# Reading an antibody interface with NblA

NblA is a small cyanobacterial protein involved in breaking down phycobilisomes, the cell's light-harvesting complexes. The site considered here was almost entirely helical, with exposed hydrophobic side chains among charged ones.

Target sequence: MTPTIMRQLWSVVEAAQAMTLLQLDDASLVQWLVKQTTTQALLDPKDTDFLSDYIQARLSLIRDIAYERQQS

The binder was an antibody Fv, numbered sequentially along each chain.

Starting sequences: VH: QVQLVQSGAEVKKPGASVKVSCKASGYISKHQFIHWVRQAPGQGLEWMGYIRIEDGYTKYAQNFQDRVTMTRDTSISTAYMELSRLRSDDTAVYYCARPIITPFGIITLKYWGQGTTVTVSS VL: DIVMSQSPSSLSASVGDRVTITCKSSQSLLNSDFDINALAWYQQKPGKSPKLLIYWASKLESGVPDRFSGSGSGTDFTLTISSLQPEDFATYYCQQGGKSVTFGQGTKLEIK

Modelled complex:
């Protein structure tokens, strides 16, 4: 997975409303983030699968980021 | 909101040890780290190391490697920094701090305790 | 073992002035995987804990007035206060936060 895609993912996480990140269940959140991250760029299927797995492994972190942001 | 409350001031003699506590309140994440930073009178900030709360992994600054021990007690949300074999130039304010939670491995210290003054005098 | 050098070490200025403080690192702070610089700026007033102003070189912390801005990449970084206010007289520190933490020596900003 390229640095560009990783930067896009975390830019999406940062720009998203905390409520959106916190209210979606695991599967919906993964799908939503993949869609938002890939909206402006074509990815080959290998990169898309890696992105999905990457997000799924980090859902706890993503939700902690969102929750902390909501507190500020 | 995240708050870090430290133990009170300490006066020690050279050769002694000091143990400073840092109790976290507010949102508690398993991704939390507690860093320790000290500041001698009239001097700048000096990083001492960190402890990862989840598993107790520590990383110490080279200058403190052989004298500092950082621990935590997750049941009371408290981290500890112990500095041994104290000398007069260890006189400083000791801060605990917690970084922003990020995926990047980049350390940005957002939340700071009020500081604990440790005076080492003969 | 990254060395952080701030300039100047002290500065006198008047309310309303534009103030610039620089910070140099001995190694690049750019995380190329994320295109983010591991550089933060702090303000500290006497007897108080440091306060985060800017992180990732240019991102303004919540609640910090927008007269504060950060710029730079790699090894050279700048903190700018566009119109100095009475409450801005303090000591400022840059900090690298790659794998460990190093602070610059500080810049004391005093009223002229």
């Amino acid at each position: 997975m390229t640095p560009t895609i990783m930067r896009q993912l975390w830019s999406v996480v940062e720009a998203a409303q905390a409520m959106t990140l916190l209210q979606l269940d695991d599967a919906s959140l993964v799908q939503w983030l993949v869609k938002q991250t890939t909206t402006q760029a074509l990815l080959d299927p290998k990169d898309t699968d890696f992105l999905s797995d990457y997000i799924q492994a980090r859902l706890s972190l993503i939700r902690d980021i969102a929750y902390e942001r909501q507190q500020s | 909101q995240v708050q870090l409350v430290q133990s009170g001031a300490e006066v020690k003699k050279p050769g002694a040890s000091v143990k400073v506590s840092c109790k976290a309140s507010g949102y508690i994440s398993k991704h939390q780290f507690i860093h320790w930073v000290r500041q001698a009178p009239g001097q700048g900030l000096e990083w001492m190391g960190y402890i990862r709360i989840e598993d107790g992994y520590t990383k110490y600054a080279q200058n403190f490697q052989d004298r500092v021990t950082m621990t935590r007690d997750t049941s009371i949300s408290t981290a500890y920094m112990e500095l041994s074999r104290l000398r007069s130039d260890d006189t400083a304010v000791y801060y605990c701090a917690r970084p922003i939670i990020t995926p990047f491995g980049i350390i940005t210290l957002k939340y700071w305790g009020q500081g604990t003054t440790v005076t080492v005098s003969s | 073992d990254i060395v952080m050098s701030q300039s100047p070490s002290s500065l006198s200025a008047s309310v309303g002035d534009r103030v610039t403080i620089t910070c140099k690192s001995s190694q690049s702070l750019l995380n190329s995987d994320f295109d983010i610089n591991a550089l933060a700026w702090y303000q500290q007033k006497p007897g108080k804990s440091p306060k985060l102003l800017i992180y990732w070189a240019s991102k303004l912390e919540s609640g910090v007035p927008d007269r504060f801005s950060g710029s730079g990449s790699g090894t050279d970084f700048t903190l700018t206060i566009s119109s100095l206010q009475p409450e801005d007289f303090a000591t400022y520190y840059c900090q690298q936060g790659g794998k460990s933490v190093t602070f610059g020596q500080g810049t004391k900003l005093e009223i002229k």

All complexes were computer models, and every binding outcome was a prediction drawn from them rather than a measurement.

At the start, heavy Y27, S29 and H31 gathered around target D64, while heavy R98 and I101 engaged target E68. Heavy P103, heavy F104 and light F34 surrounded target W10, and light K59 formed a salt bridge with target E14. Each mutant was compared with the current lead, initially this design.

## Light D to T at position 33

Light D33 only grazed target P3, M6 and R7. In silico, the threonine mutant's affinity improved over the starting design, and it became the current lead.

T33 made a backbone hydrogen bond to target R7, although light D35 lost its packing there. Heavy H31 also traded a hydrogen bond to target D64 for one to the backbone of L61. A neutral residue probably let the light-chain loop settle better against R7.

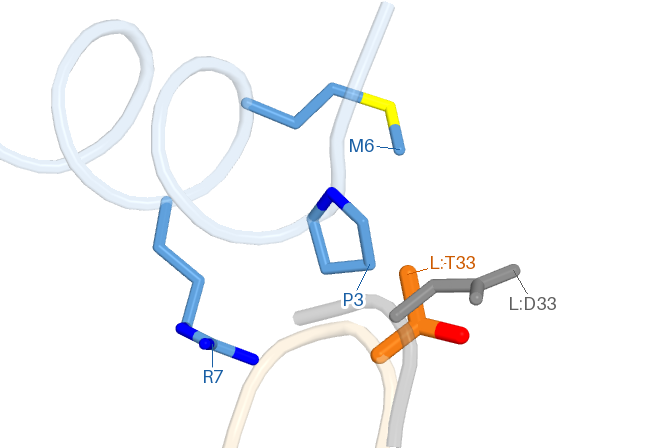
Light D to T at position 33, with the old side chain gray, the new one orange and target P3, M6 and R7 blue. The close-ups each come from a single predicted structure, whose polar contacts are dashed; a bond that most other predictions lack is treated as absent in the text.

## Heavy H to R at position 31 and F to Y at position 104

Heavy H31 hydrogen-bonded to target S60 and the L61 backbone and rested against L61 and D64, while heavy F104 lay on target W10. Carrying both mutations, the binder was predicted to bind better than the current lead, and both were kept.

R31 retained the S60 bond and added a salt bridge to D64. Y104 stayed on W10 and hydrogen-bonded to target E14, while heavy Y27 gained packing on target E68 and Q71. Giving two carboxylates new partners plausibly helped, but neither mutation was tested alone.

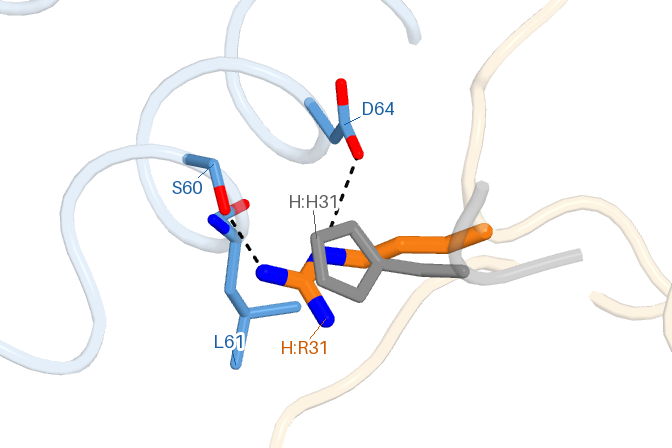
Heavy H to R at position 31, with target S60, L61 and D64.

## Heavy T to H at position 102

Heavy T102 made only faint contact with target L61. Histidine was modeled here, and it appeared to impair binding severely.

H102 brushed target L61 and I65, and heavy Y27 slipped off target E68. The ring may have been too bulky, but these small contact changes did not explain so large a drop.

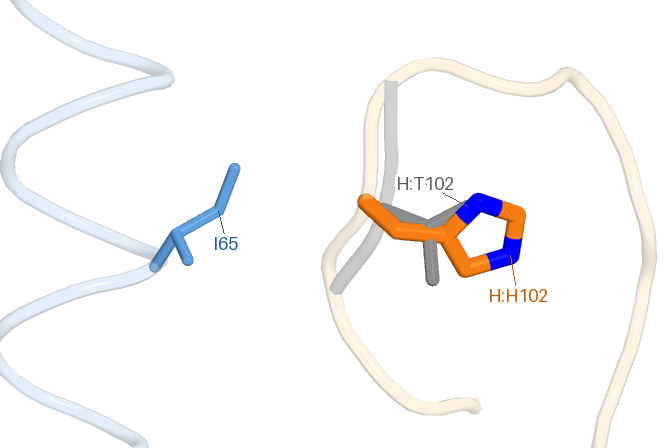
Heavy T to H at position 102, with target I65.

## Light F to L at position 34

Light F34 packed against both M6 and W10 of the target. The leucine mutant's computed affinity fell far below that of the current lead.

L34 kept M6 but lost W10. Light S32 also lost a backbone hydrogen bond to target R7, although light T33 gained contact with target P3. Hydrophobicity alone seemed insufficient, since spanning methionine and tryptophan probably required the broad aromatic ring.

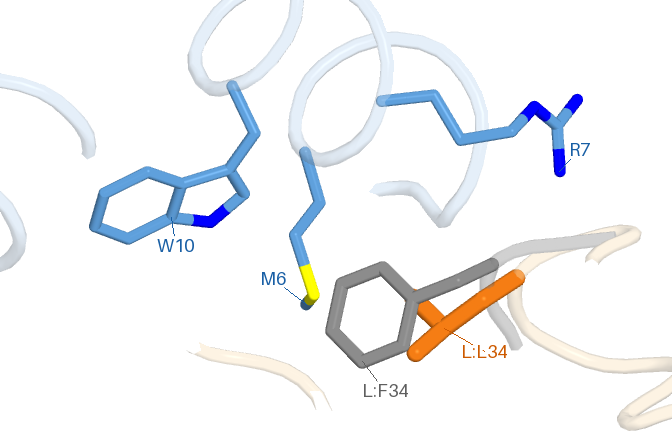
Light F to L at position 34, with target M6, R7 and W10.

## Heavy I to R at position 101

Heavy I101 sat against target D64 and E68, with a backbone hydrogen bond to E68. With arginine, the binder was expected to bind much worse than the current lead.

R101 kept those contacts, reached target L61 and formed a salt bridge with D64. However, heavy R31 lost its bond to target S60, and heavy Y27 left target E68 and Q71. A second arginine at D64 likely crowded its neighbors, costing more than the salt bridge repaid.

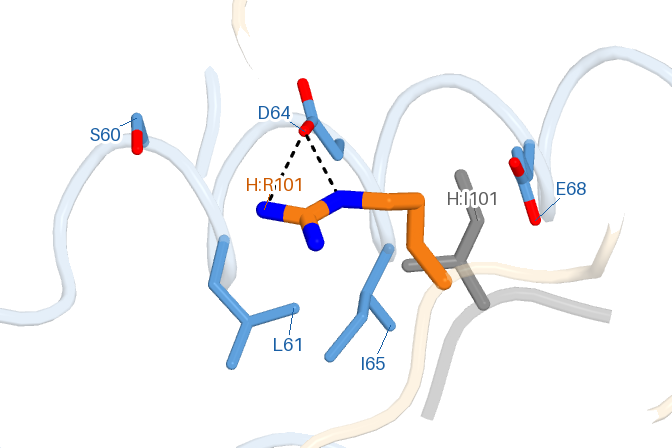
Heavy I to R at position 101, with target S60, L61, D64, I65 and E68.

## Heavy S to Y at position 29 and light D to L at position 35

Heavy S29 hydrogen-bonded to target D64, and light D35 leaned on target R7. In the models, the double mutant roughly matched the current lead in binding, and it was not kept.

Y29 packed along target D64, Y67 and E68, and L35 stayed on R7. The serine's hydrogen bond disappeared, as did heavy Y27's bond to D64 and its packing on E68 and Q71. Gains and losses may have canceled.

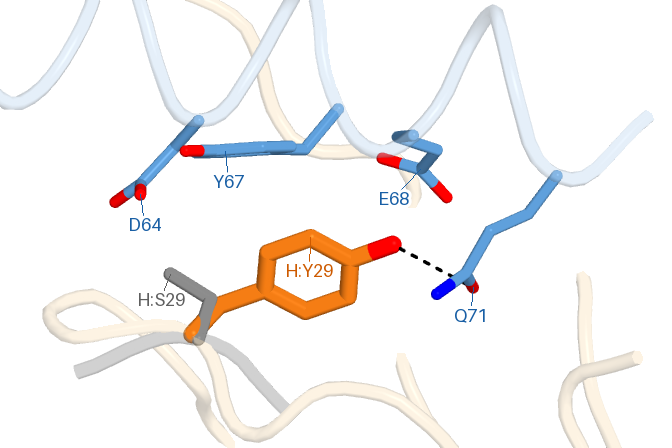
Heavy S to Y at position 29, with target D64, Y67, E68 and Q71.

## Heavy I to Y at position 100 and light T to E at position 33

Heavy I100 skimmed target E68, while light T33 held its backbone hydrogen bond to target R7. Modeled together, the mutations appeared to weaken binding.

Y100 remained peripheral, and E33 lost the bond, merely grazing target P3, M6 and R7 as aspartate had. This suggested that acids fitted poorly at position 33 despite the nearby arginine, although Y100 could have contributed.

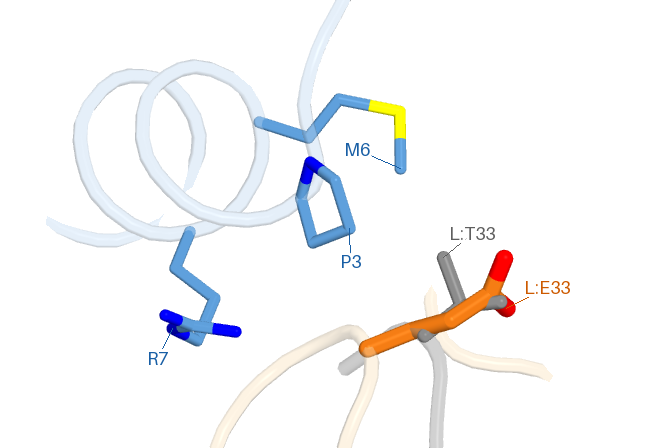
Light T to E at position 33, with target P3, M6 and R7.

## Heavy P to R at position 103 and Y to K at position 104

Heavy P103 and Y104 both covered target W10, and Y104 also hydrogen-bonded to target E14. In silico, the mutant's affinity declined sharply relative to the current lead.

The binding geometry was too uncertain to assign new contacts. Two flexible, charged side chains were presumably poor replacements for rings against tryptophan, and losing proline may have loosened the loop.

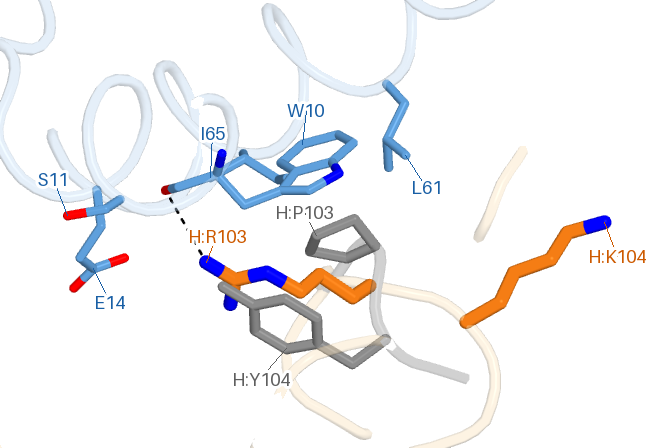
Heavy P to R at position 103 and Y to K at position 104, with target W10, S11, E14, L61 and I65.

## Heavy R to Y at position 31 and light T to F at position 33

Heavy R31 contacted target S60 and L61 and formed a salt bridge with D64, and light T33 had a backbone bond to target R7. Carrying the two aromatics, the binder was predicted to bind worse than the current lead.

Y31 kept S60 and L61 but lost D64. F33 kept the backbone bond and packed on target P3 and M6, yet light F34 came off target W10, and heavy Y27 off target E68 and Q71. Either the missing salt bridge or the disturbed packing could have been responsible.

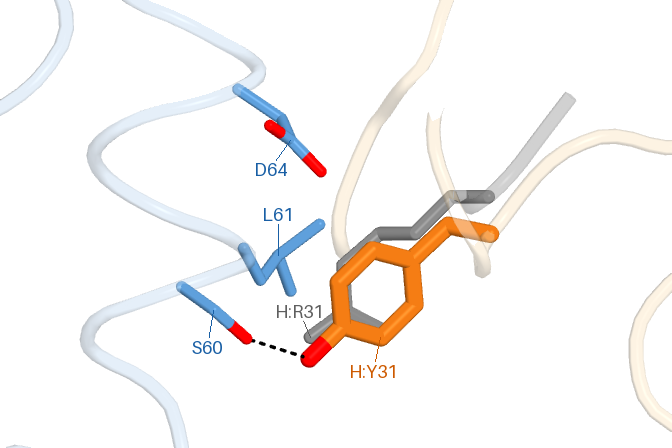
Heavy R to Y at position 31, with target S60, L61 and D64.

## Heavy D to Y at position 55

Heavy D55 had no consistent contact with the target. The tyrosine mutant underperformed the current lead in predicted binding.

Y55 found no lasting partner either, so contacts left this result unexplained.

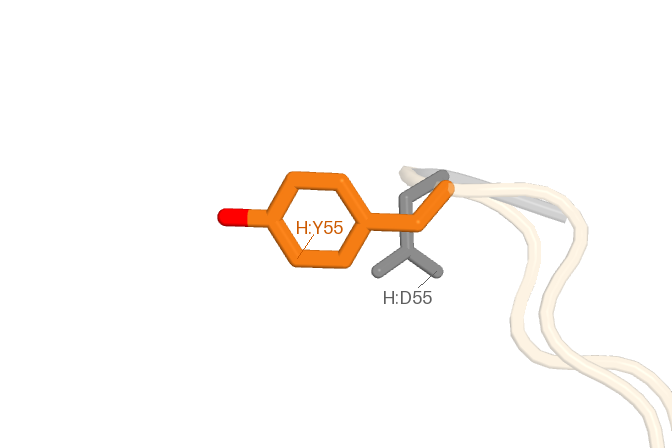
Heavy D to Y at position 55, with no target residue near enough to be drawn.

## Heavy T to N at position 102 and light I to K at position 36

Heavy T102 lightly touched target L61, and light I36 made no stable target contact. When modeled, the pair appeared to enhance binding, and this mutant became the current lead.

N102 brushed target L61 and I65, K36 gained no regular contact, and heavy Y27 lost its packing on target E68. Histidine at 102 had produced the same contact changes with the opposite outcome, so they could not explain the gain. Asparagine's smaller size or the lysine's charge may have mattered.

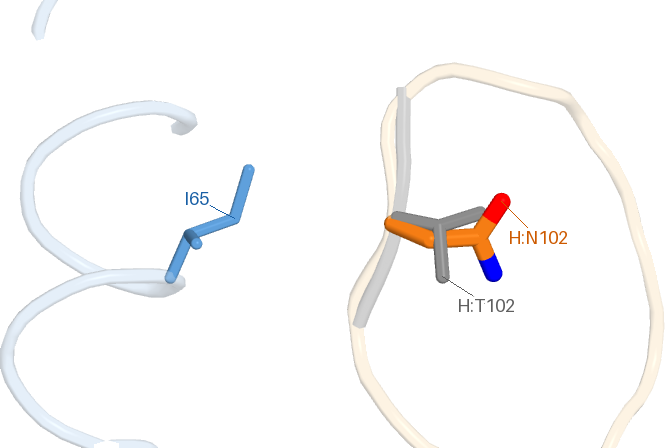
Heavy T to N at position 102, with target I65.

## Heavy S to H at position 29

Heavy S29 still hydrogen-bonded to target D64. The histidine mutant's computed affinity was on par with the current lead, which stayed in place.

H29 only skimmed target D64 and E68, while heavy I101 gained packing on target I65. As in the tyrosine mutant, the serine's bond seemed replaceable.

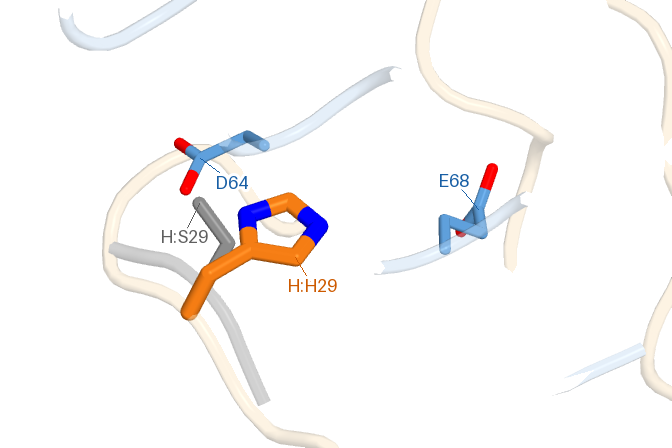
Heavy S to H at position 29, with target D64 and E68.

## Heavy Y to K at position 111

Heavy Y111 scarcely reached target E68 in the current lead. With lysine there, the binder was expected to bind about as well, and the mutation was not kept.

K111 made no persistent target contact, while heavy Y104 regained a hydrogen bond to target E14 that the lead lacked. Position 111 was probably too peripheral for its new charge to pair with E68.

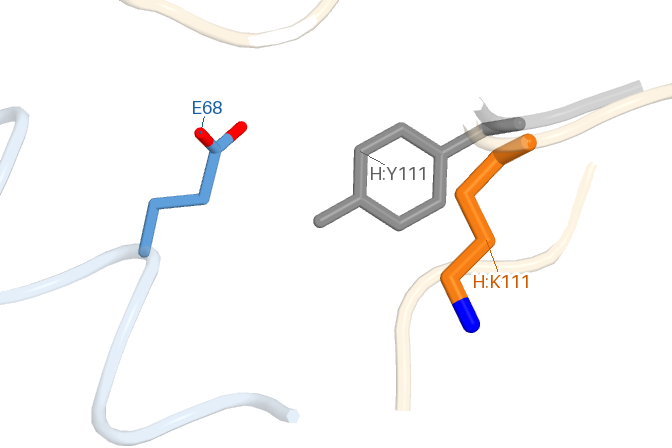
Heavy Y to K at position 111, with target E68.

## Heavy I to H at position 101

Heavy I101 packed against target D64 and E68 and made a backbone bond to the latter. The histidine mutant fell short of the current lead in modeled binding.

H101 preserved these contacts and added a hydrogen bond to E68. Heavy R31 gained packing on target S60, and light D35 lost it on target R7. As with arginine, an extra polar contact did not pay, suggesting that isoleucine's nonpolar shape suited this position.

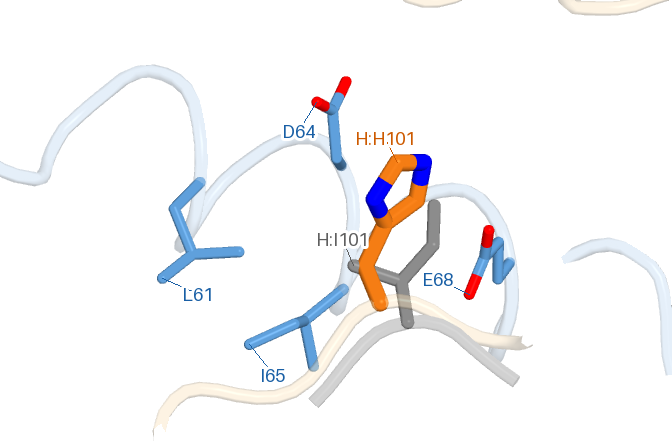
Heavy I to H at position 101, with target L61, D64, I65 and E68.

## Heavy K to S at position 110

Heavy K110 made glancing contact with target S72. Serine was modeled here and appeared to leave binding essentially unaffected, so the current lead was retained.

S110 had no steady partner on the target, and the lysine's contact had probably contributed little.

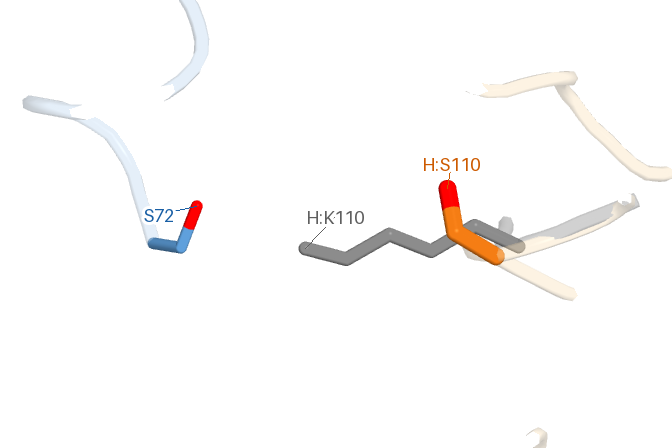
Heavy K to S at position 110, with target S72.

## The final design and what NblA favored

The best design carried heavy H to R at position 31, T to N at position 102 and F to Y at position 104, with light D to T at position 33 and I to K at position 36. Its predicted binding was far better than the starting design's, and its interface was modeled with confidence.

Final sequences: VH: QVQLVQSGAEVKKPGASVKVSCKASGYISKRQFIHWVRQAPGQGLEWMGYIRIEDGYTKYAQNFQDRVTMTRDTSISTAYMELSRLRSDDTAVYYCARPIINPYGIITLKYWGQGTTVTVSS VL: DIVMSQSPSSLSASVGDRVTITCKSSQSLLNSTFDKNALAWYQQKPGKSPKLLIYWASKLESGVPDRFSGSGSGTDFTLTISSLQPEDFATYYCQQGGKSVTFGQGTKLEIK

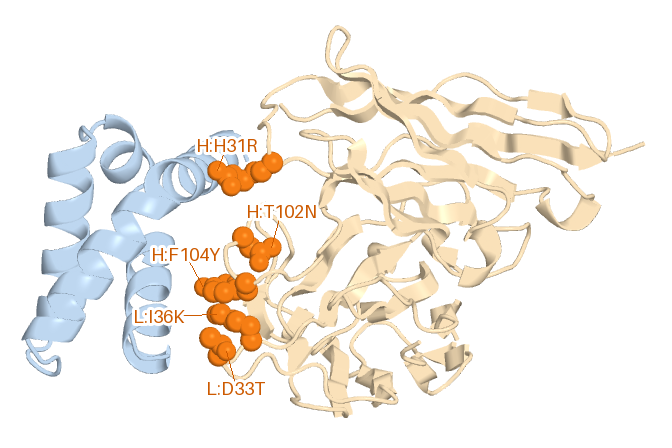
The final complex, with the target pale blue, the binder pale orange and side chains differing from the start as orange spheres.

Around target D64 and E68, the predictions favored polar partners supported by close packing. Heavy R31 and R98 supplied the respective salt bridges, heavy Y27 and S29 hydrogen-bonded to D64, and nonpolar heavy I101 lay against both acids. Around target W10 they favored rings: light F34, heavy P103 and heavy Y104, whose bond to target E14 was absent from the final model. Light K59 paired with E14, and the small, neutral light S32 and T33 made backbone bonds to target R7. Heavy Y27 and R98 and light S32 and K59 were never varied, so their roles rested on contacts alone.

The models tolerated the changes tried at heavy 29, 110 and 111. They disfavored leucine at light 34, arginine or histidine at heavy 101, histidine at heavy 102 and tyrosine at heavy 55. Acids at light 33 and paired positive charges at heavy 103 and 104 also fared poorly. Overall, the predictions favored giving the target's acids partners while preserving the packing on W10, D64 and E68.